Student: An arginine sits among aromatic side chains on our target, a Pedobacter hemoglobin, or possibly one domain of it.

The target reads: MNLNLKITLPEDFKILCDLFQVTPEEIINKFINRVSFPFYYSRPDGNERWATLFFLNEISEGNPSVQAELPLHEPFMDALAEVVFKHLDIGNKNVEKAELAGRMVMKKWHKHILAERKK

The starting nanobody reads: QVQLVESGGGLVQAGGSLRLSCTASGRTDRIFEMAWFRQAPGKEREFLATVMARSGAAYYMDSVKGRFTISRDKGKNTVYLQMDSLKPEDTAVYYCTAFLFGGNRFPYWGQGTQVTVSS

Here is the predicted structure of the unmutated complex.
């Protein structure tokens, strides 16, 4: 889904991008593409987990509503990890197939939480 | 604020077994996953196995699958690594890590426990 977002680029960020010859768009897209539980669990060695961990820490810190909903989320996190790990175990460690399987769990998780919030 | 303490390392002959423990203390109710890594002198830290804290779903790297078993103690935020059929190449410092909701941008690490396998 393409969205039009209005983001003010801080001067320090613009200067860093210019100094190291990357575009702000490129760096922002790299982060957004890595915020993902399917991506996270399909790479258990941890080298590519930084973006999702950043997201989790930022949304959890001092937020009582996130803390209150954790019991609703936990079974889906478990199911997602199990499905992804199983696909990694089946053989050739096809990370992309493991991610796809994880995204199926993400869809069920999303639907369930939205339904719970309507009650 | 989580502290991790590894124990159970030592000297063992090739073919032998060791059981490592890692006990988490502090705000452990936010831990969703625990894992074992190792680092041999002059080498990069190597991921070995991971386990989901509540469900027990686990994943193993091929180098240890069938020889090592990761498990957890329900109700005591403790994870174990049972290491069987040990080889001299298993000699390393073994580290436990934990992944949490909130409070930190990176996983917590323990101080490590030395495992030495003699030929």
């Amino acid at each position: 889904m393409n969205l039009n977002l209005k983001i003010t680029l801080p001067e320090d960020f613009k200067i860093l991008c210019d100094l190291f010859q990357v575009t702000p768009e490129e760096i922002i897209n790299k982060f957004i593409n890595r915020v993902s539980f399917p991506f996270y669990y399909s790479r258990p060695d941890g080298n590519e987990r930084w973006a999702t961990l950043f997201f989790l820490n930022e949304i959890s810190e001092g937020n009582p509503s996130v803390q209150a909903e954790l019991p609703l989320h936990e079974p889906f996190m478990d199911a997602l990890a199990e499905v992804v790990f199983k696909h990694l175990d089946i053989g050739n460690k096809n990370v992309e197939k493991a991610e796809l399987a994880g995204r199926m769990v993400m869809k069920k998780w999303h639907k369930h939480i939205l339904a719970e919030r309507k009650k | 604020q989580v502290q991790l303490v590894e124990s159970g390392g030592g000297l063992v002959q090739a073919g032998g077994s060791l059981r490592l423990s890692c006990t988490a203390s502090g705000r452990t109710d936010r831990i969703f996953e625990m894992a074992w890594f190792r680092q041999a002198p002059g080498k990069e830290r190597e991921f070995l196995a991971t386990v989901m804290a509540r469900s027990g779903a686990a994943y193993y790297m091929d180098s240890v699958k069938g020889r090592f078993t990761i498990s957890r103690d329900k109700g005591k935020n403790t994870v174990y690594l049972q290491m069987d059929s040990l080889k001299p190449e298993d000699t390393a410092v073994y580290y436990c890590t934990a992944f949490l909701f909130g409070g930190n941008r990176f996983p917590y690490w323990g101080q490590g426990t030395q495992v030495t396998v003699s030929s």

How does the nanobody meet that arginine?

Tutor: Its E33 forms a salt bridge with the arginine, R49, numbering each chain sequentially rather than by an antibody scheme. All structures and binding effects here are computed, with no experimental measurement behind them. Each mutant is compared with the parent, the best design so far.

Student: Take E33->D, Y59->V and N104->M. E33 also hydrogen-bonds to the target's Y40, Y59 lies against its P44, F85, L88 and D89 and bonds to K93, and N104 grazes L53 and N57.

Tutor: Predicted affinity falls sharply, and no reliable pose emerges. Aspartate keeps the charge but may be too short, though any of these replacements could contribute.

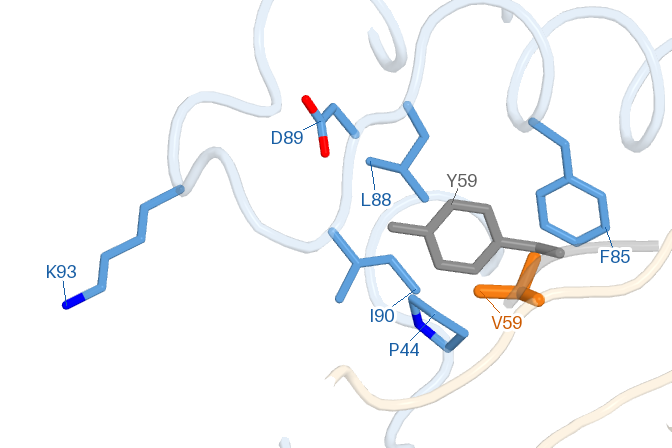
Y59->V near the target's P44, F85, L88 and K93, with the old side chain gray, the new orange and target residues blue. Here and below, any dashes link polar atoms that lie close in one sampled model; a bond that most other predictions lack is treated as absent in the text.

Student: What about E33->L with R30->Q, where R30 hydrogen-bonds to the target's Q67?

Tutor: It is predicted to bind far worse, with its placement uncertain. Leucine cannot form a salt bridge, a plausible cause, but R30 changes too.

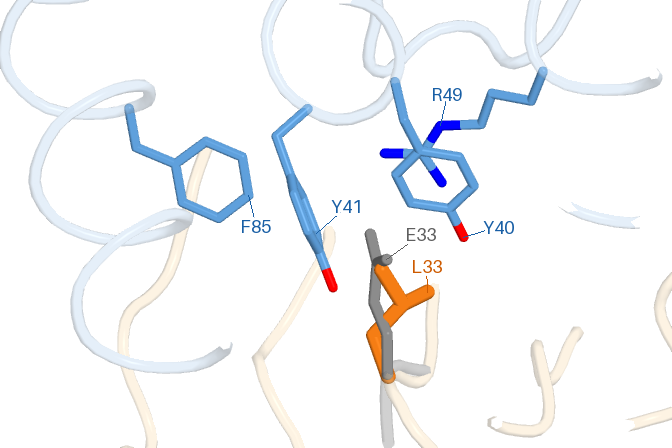
E33->L overlaid on the parent's pose, near the target's Y40 and R49.

Student: And R54->S, F99->L and F106->M? R54 touches the target's E74, F99 its L53, and F106 nothing consistently.

Tutor: That is a poorer predicted binder. Without a dependable pose, contacts cannot explain the loss.

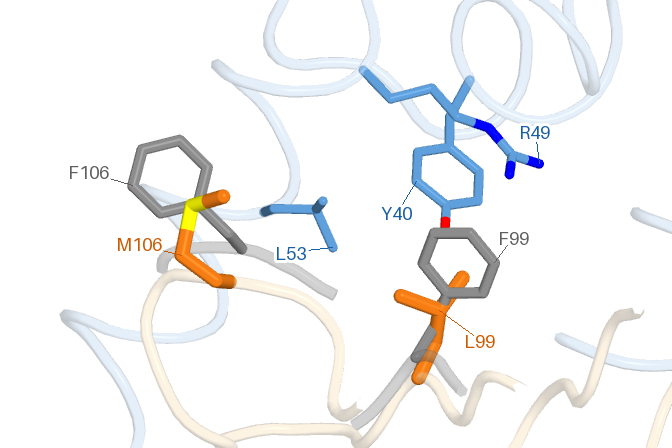
F99->L and F106->M with the target's Y40, R49 and L53.

Student: Does Y59->W alter things at the target's P44, F85 and L88?

Tutor: Predicted affinity is about the same, so the parent stays. Tryptophan keeps those nonpolar contacts but loses D89 and K93, suggesting the tyrosine's hydrogen bond is dispensable.

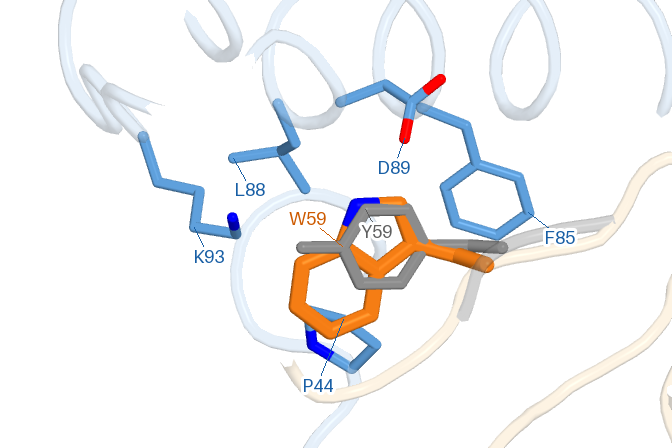
Y59->W beside the target's P44, F85, L88, D89 and K93.

Student: Suppose we combine E33->A, F99->I and G103->F. The first two meet the target's Y40, R49 and L53, while G103 brushes N57.

Tutor: The mutant is predicted to bind much worse and has no settled pose. Lost polar contacts or added bulk could be responsible.

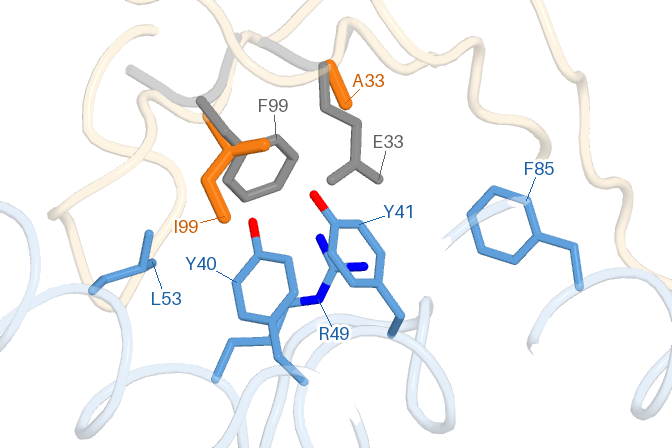
E33->A and F99->I overlaid on the parent's pose, near the target's Y40, R49 and L53.

Student: And E33->A alone, at the target's Y40 and R49?

Tutor: Predicted affinity again falls steeply, with no trustworthy pose. This isolates E33, whose carboxylate probably anchors the interface through its salt bridge and hydrogen bond.

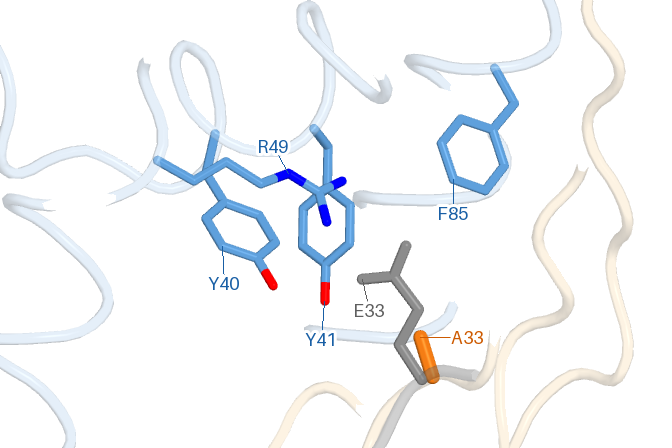
E33->A overlaid on the parent's pose, beside the target's Y40 and R49.

Student: How about T50->R, F101->D and N104->Q? T50 rests on the target's F85, F101 on L56, L70 and M77, and N104 skims L53 and N57.

Tutor: It is a far poorer predicted binder, and cannot be placed reliably. Charges against nonpolar surfaces are probably costly, although no replacement is isolated.

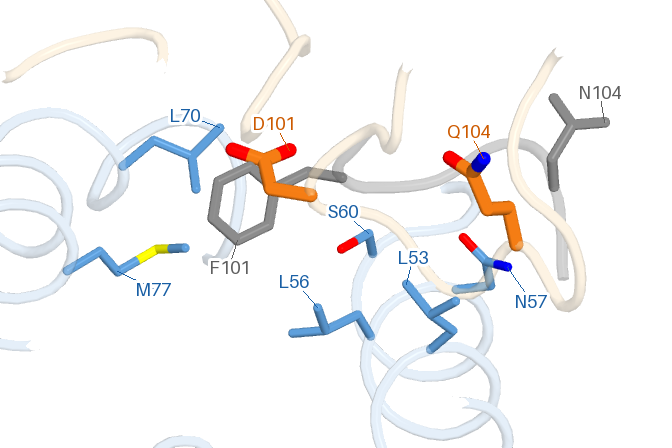
F101->D and N104->Q overlaid on the parent's pose, near the target's L56, N57, L70 and M77.

Student: Does Y59->I differ from tyrosine against the target's P44, F85 and L88?

Tutor: It is predicted to bind about equally, and Y59 stays. Isoleucine retains the same contacts as tryptophan, so nonpolar coverage seems sufficient without a ring.

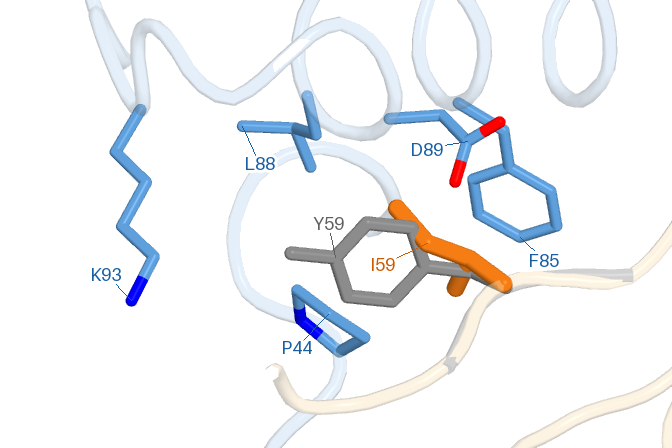
Y59->I beside the target's P44, F85 and L88.

Student: In CDR3, R105 leans on the target's F54. What does R105->S do?

Tutor: Predicted affinity rises, and this becomes the parent. Serine still touches F54, so the contacts don't explain the gain. Perhaps a shorter side chain fits more easily.

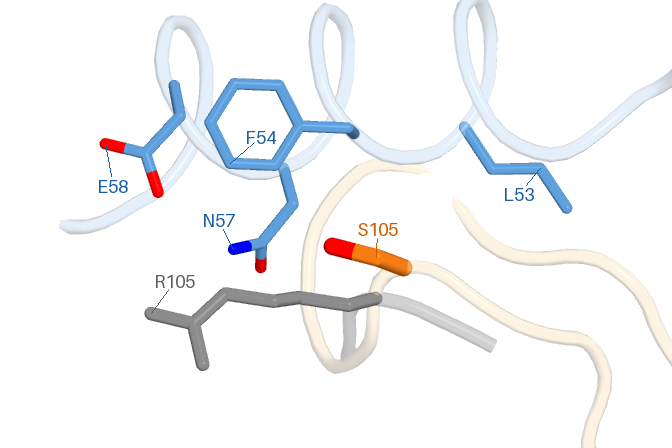
R105->S near the target's L53, F54, N57 and E58.

Student: Next door, N104 only grazes the target's L53 and N57. What about N104->G?

Tutor: It is predicted to bind better and is carried forward. The glycine backbone hydrogen-bonds to N57, though the binder's F32 loses L56. Removing the side chain may let the loop approach the helix.

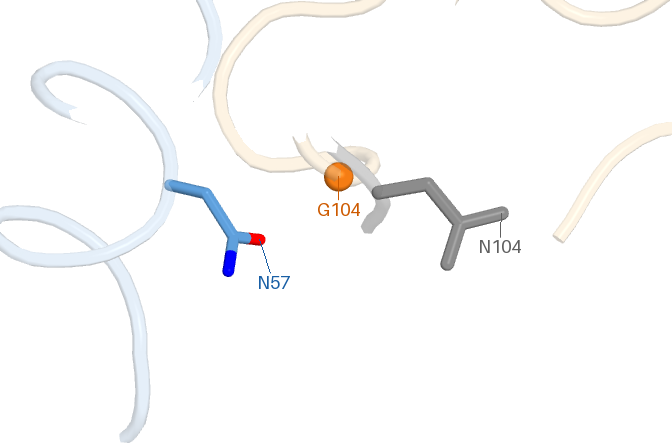
N104->G beside the target's N57.

Student: Consider D29->S, F32->L and A58->T. D29 has no stable partner, F32 now contacts the target's Y40, L53 and M77, and A58 brushes F85.

Tutor: Predicted affinity falls. L32 merely skims L56 and M77, and E33 loses its bond to Y40, while the other replacements leave their contacts unchanged. Leucine may fill the space poorly, but it isn't tested alone.

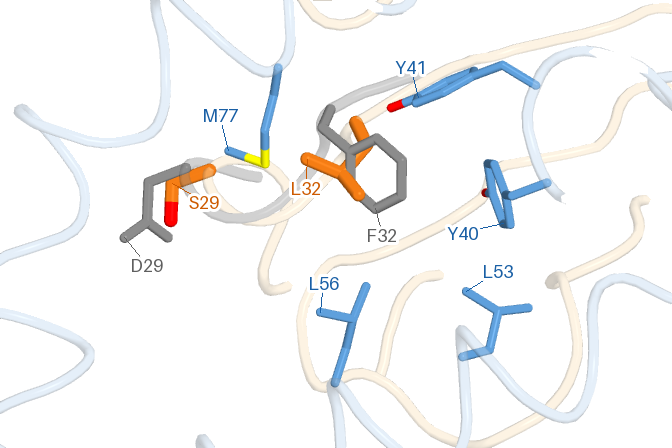
F32->L and D29->S with the target's Y40, L53, L56 and M77.

Student: In this parent, R54 in CDR2 forms a salt bridge with the target's D78. What happens with R54->E?

Tutor: The mutant is predicted to bind worse. Glutamate still touches D78, but the bridge is gone, and the binder's F101 loses M77. Repulsion between acids probably outweighs the new contacts its M52 and S55 make.

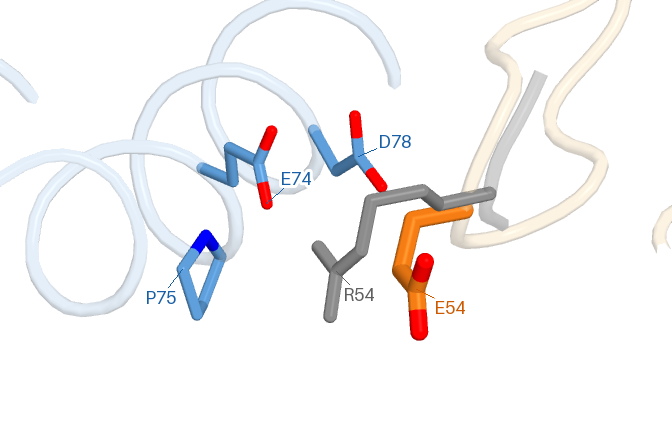
R54->E near the target's E74, P75 and D78.

Student: And E33->V with T50->D, where the old residues meet the target's Y40 and R49, and F85, respectively?

Tutor: This is a much poorer predicted binder, with no convincing pose. Losing glutamate could suffice, as with alanine, so aspartate's share is unknown.

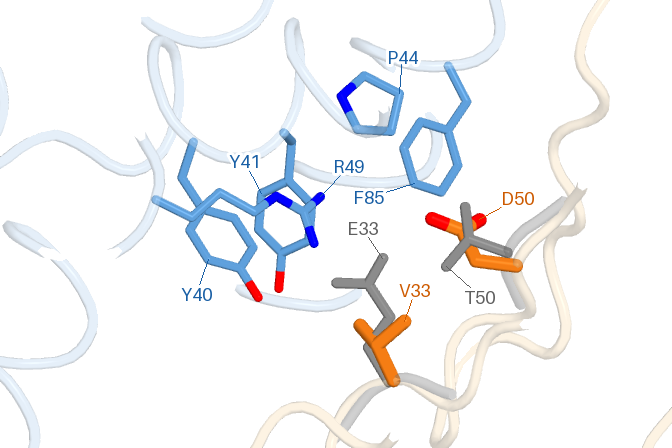
E33->V and T50->D overlaid on the parent's pose, near the target's Y40, R49 and F85.

Student: What of G102->D, G104->R and F106->S? G102 lightly touches the target's L56, N57 and S60, G104 bonds to N57, and F106 grazes W50 and L53.

Tutor: Predicted affinity falls. All three new residues make only glancing contact, the backbone bond to N57 disappears, and E33 loses its bond to Y40. The loop may need its glycines, though F106 changes too.

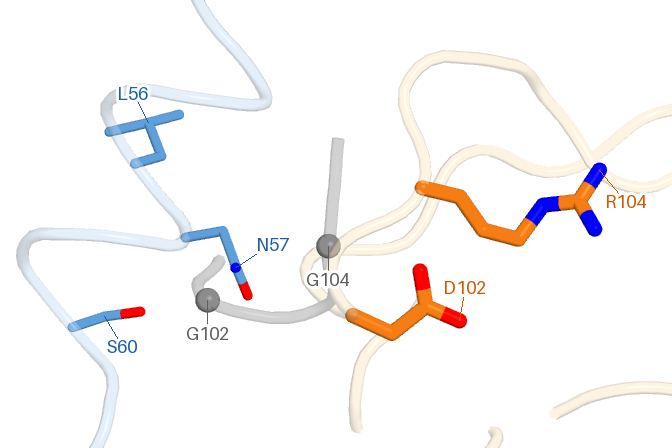
G104->R and G102->D near the target's L56, N57 and S60.

Student: Now M52->L with F106->Q. M52 contacts the target's Y41 and A81, and F106 brushes W50 and L53.

Tutor: It is a better predicted binder and becomes the parent. L52 lies against A81 and F85, the binder's F32 gains Y41 and L56, and Q106 remains peripheral. Closer packing may help, but neither replacement earns sole credit.

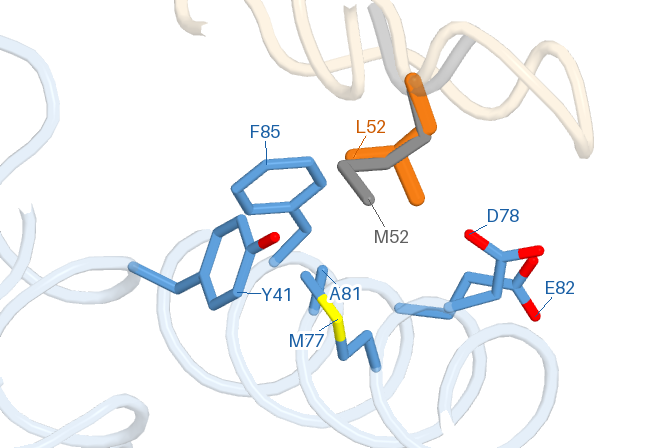
M52->L near the target's Y41, A81 and F85.

Student: Then L52->Q, A57->I and F99->Y? L52 touches the target's A81 and F85, A57 its E82, and F99 its Y40 and L53.

Tutor: Predicted affinity rises, and all three are kept. Q52 hydrogen-bonds to Y41 and D78, I57 spans D78, E82 and F85, and Y99 adds contact with R49. The binder's S55 switches its hydrogen bond from E82 to D78. Polar pairing and fuller coverage plausibly both contribute.

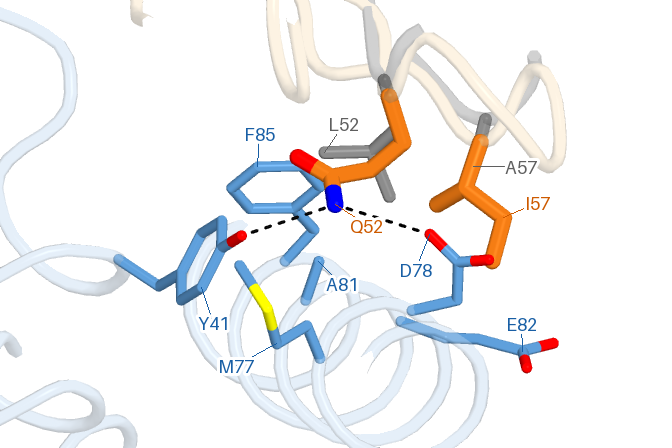
L52->Q and A57->I near the target's Y41, D78, E82 and F85.

Student: S105 sits against the target's F54. How does S105->D fare?

Tutor: Predicted affinity hardly moves, so serine stays. Aspartate keeps the F54 contact, suggesting this position accepts short polar residues, charged or not.

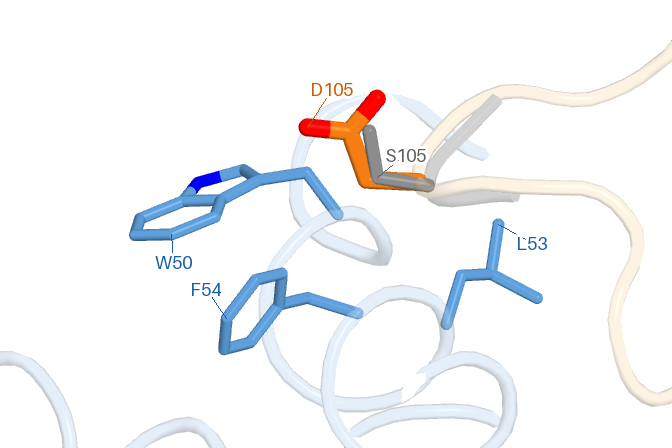
S105->D near the target's W50, L53 and F54.

Student: And F32->M, where the ring contacts the target's Y40, L53, L56 and M77?

Tutor: It is predicted to bind about as well, and the parent stands. Methionine keeps L56 and M77. The binder's Q52 loses Y41, while its R54 gains a salt bridge with E74, so the shifts may offset each other.

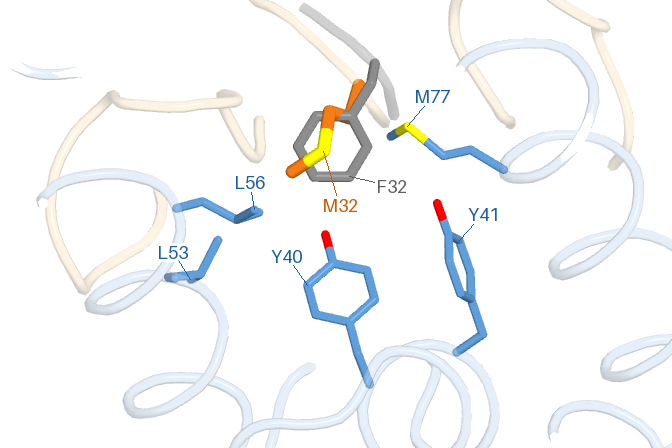
F32->M near the target's Y40, L53, L56 and M77.

Student: Which design comes out best overall?

Tutor: The one carrying M52->Q, A57->I, F99->Y, N104->G, R105->S and F106->Q. It is predicted to bind far better than the start, with a confidently modelled interface.

Its sequence is: QVQLVESGGGLVQAGGSLRLSCTASGRTDRIFEMAWFRQAPGKEREFLATVQARSGIAYYMDSVKGRFTISRDKGKNTVYLQMDSLKPEDTAVYYCTAYLFGGGSQPYWGQGTQVTVSS

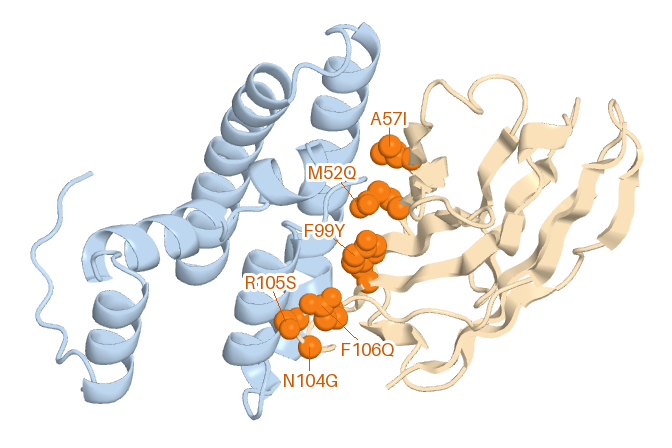
The final complex, with the target pale blue, the binder pale orange and side chains differing from the start as orange spheres.

Student: So what does this target want from a binder?

Tutor: The predictions favor glutamate at binder position 33, paired with the target's Y40 and R49. They favor hydrophobic coverage of its L53, L56 and L70 from positions 32, 99 and 101, with phenylalanine or methionine at 32. Against its P44, F85 and L88, position 59 accepts tyrosine, tryptophan or isoleucine.

Around the target's acidic D78, they favor R54 and the hydrogen-bond donors Q52 and S55, with I57 reaching F85, although Q52, I57 and Y99 are supported only together. In CDR3, they favor glycine at 104, bonding to the target's N57, and a short polar residue at 105.

They argue against replacing E33 or putting an acid at 54. Less certainly, since these come from combined replacements, they disfavor charges at 50 and 101, leucine at 32, and larger residues in place of the CDR3 glycines.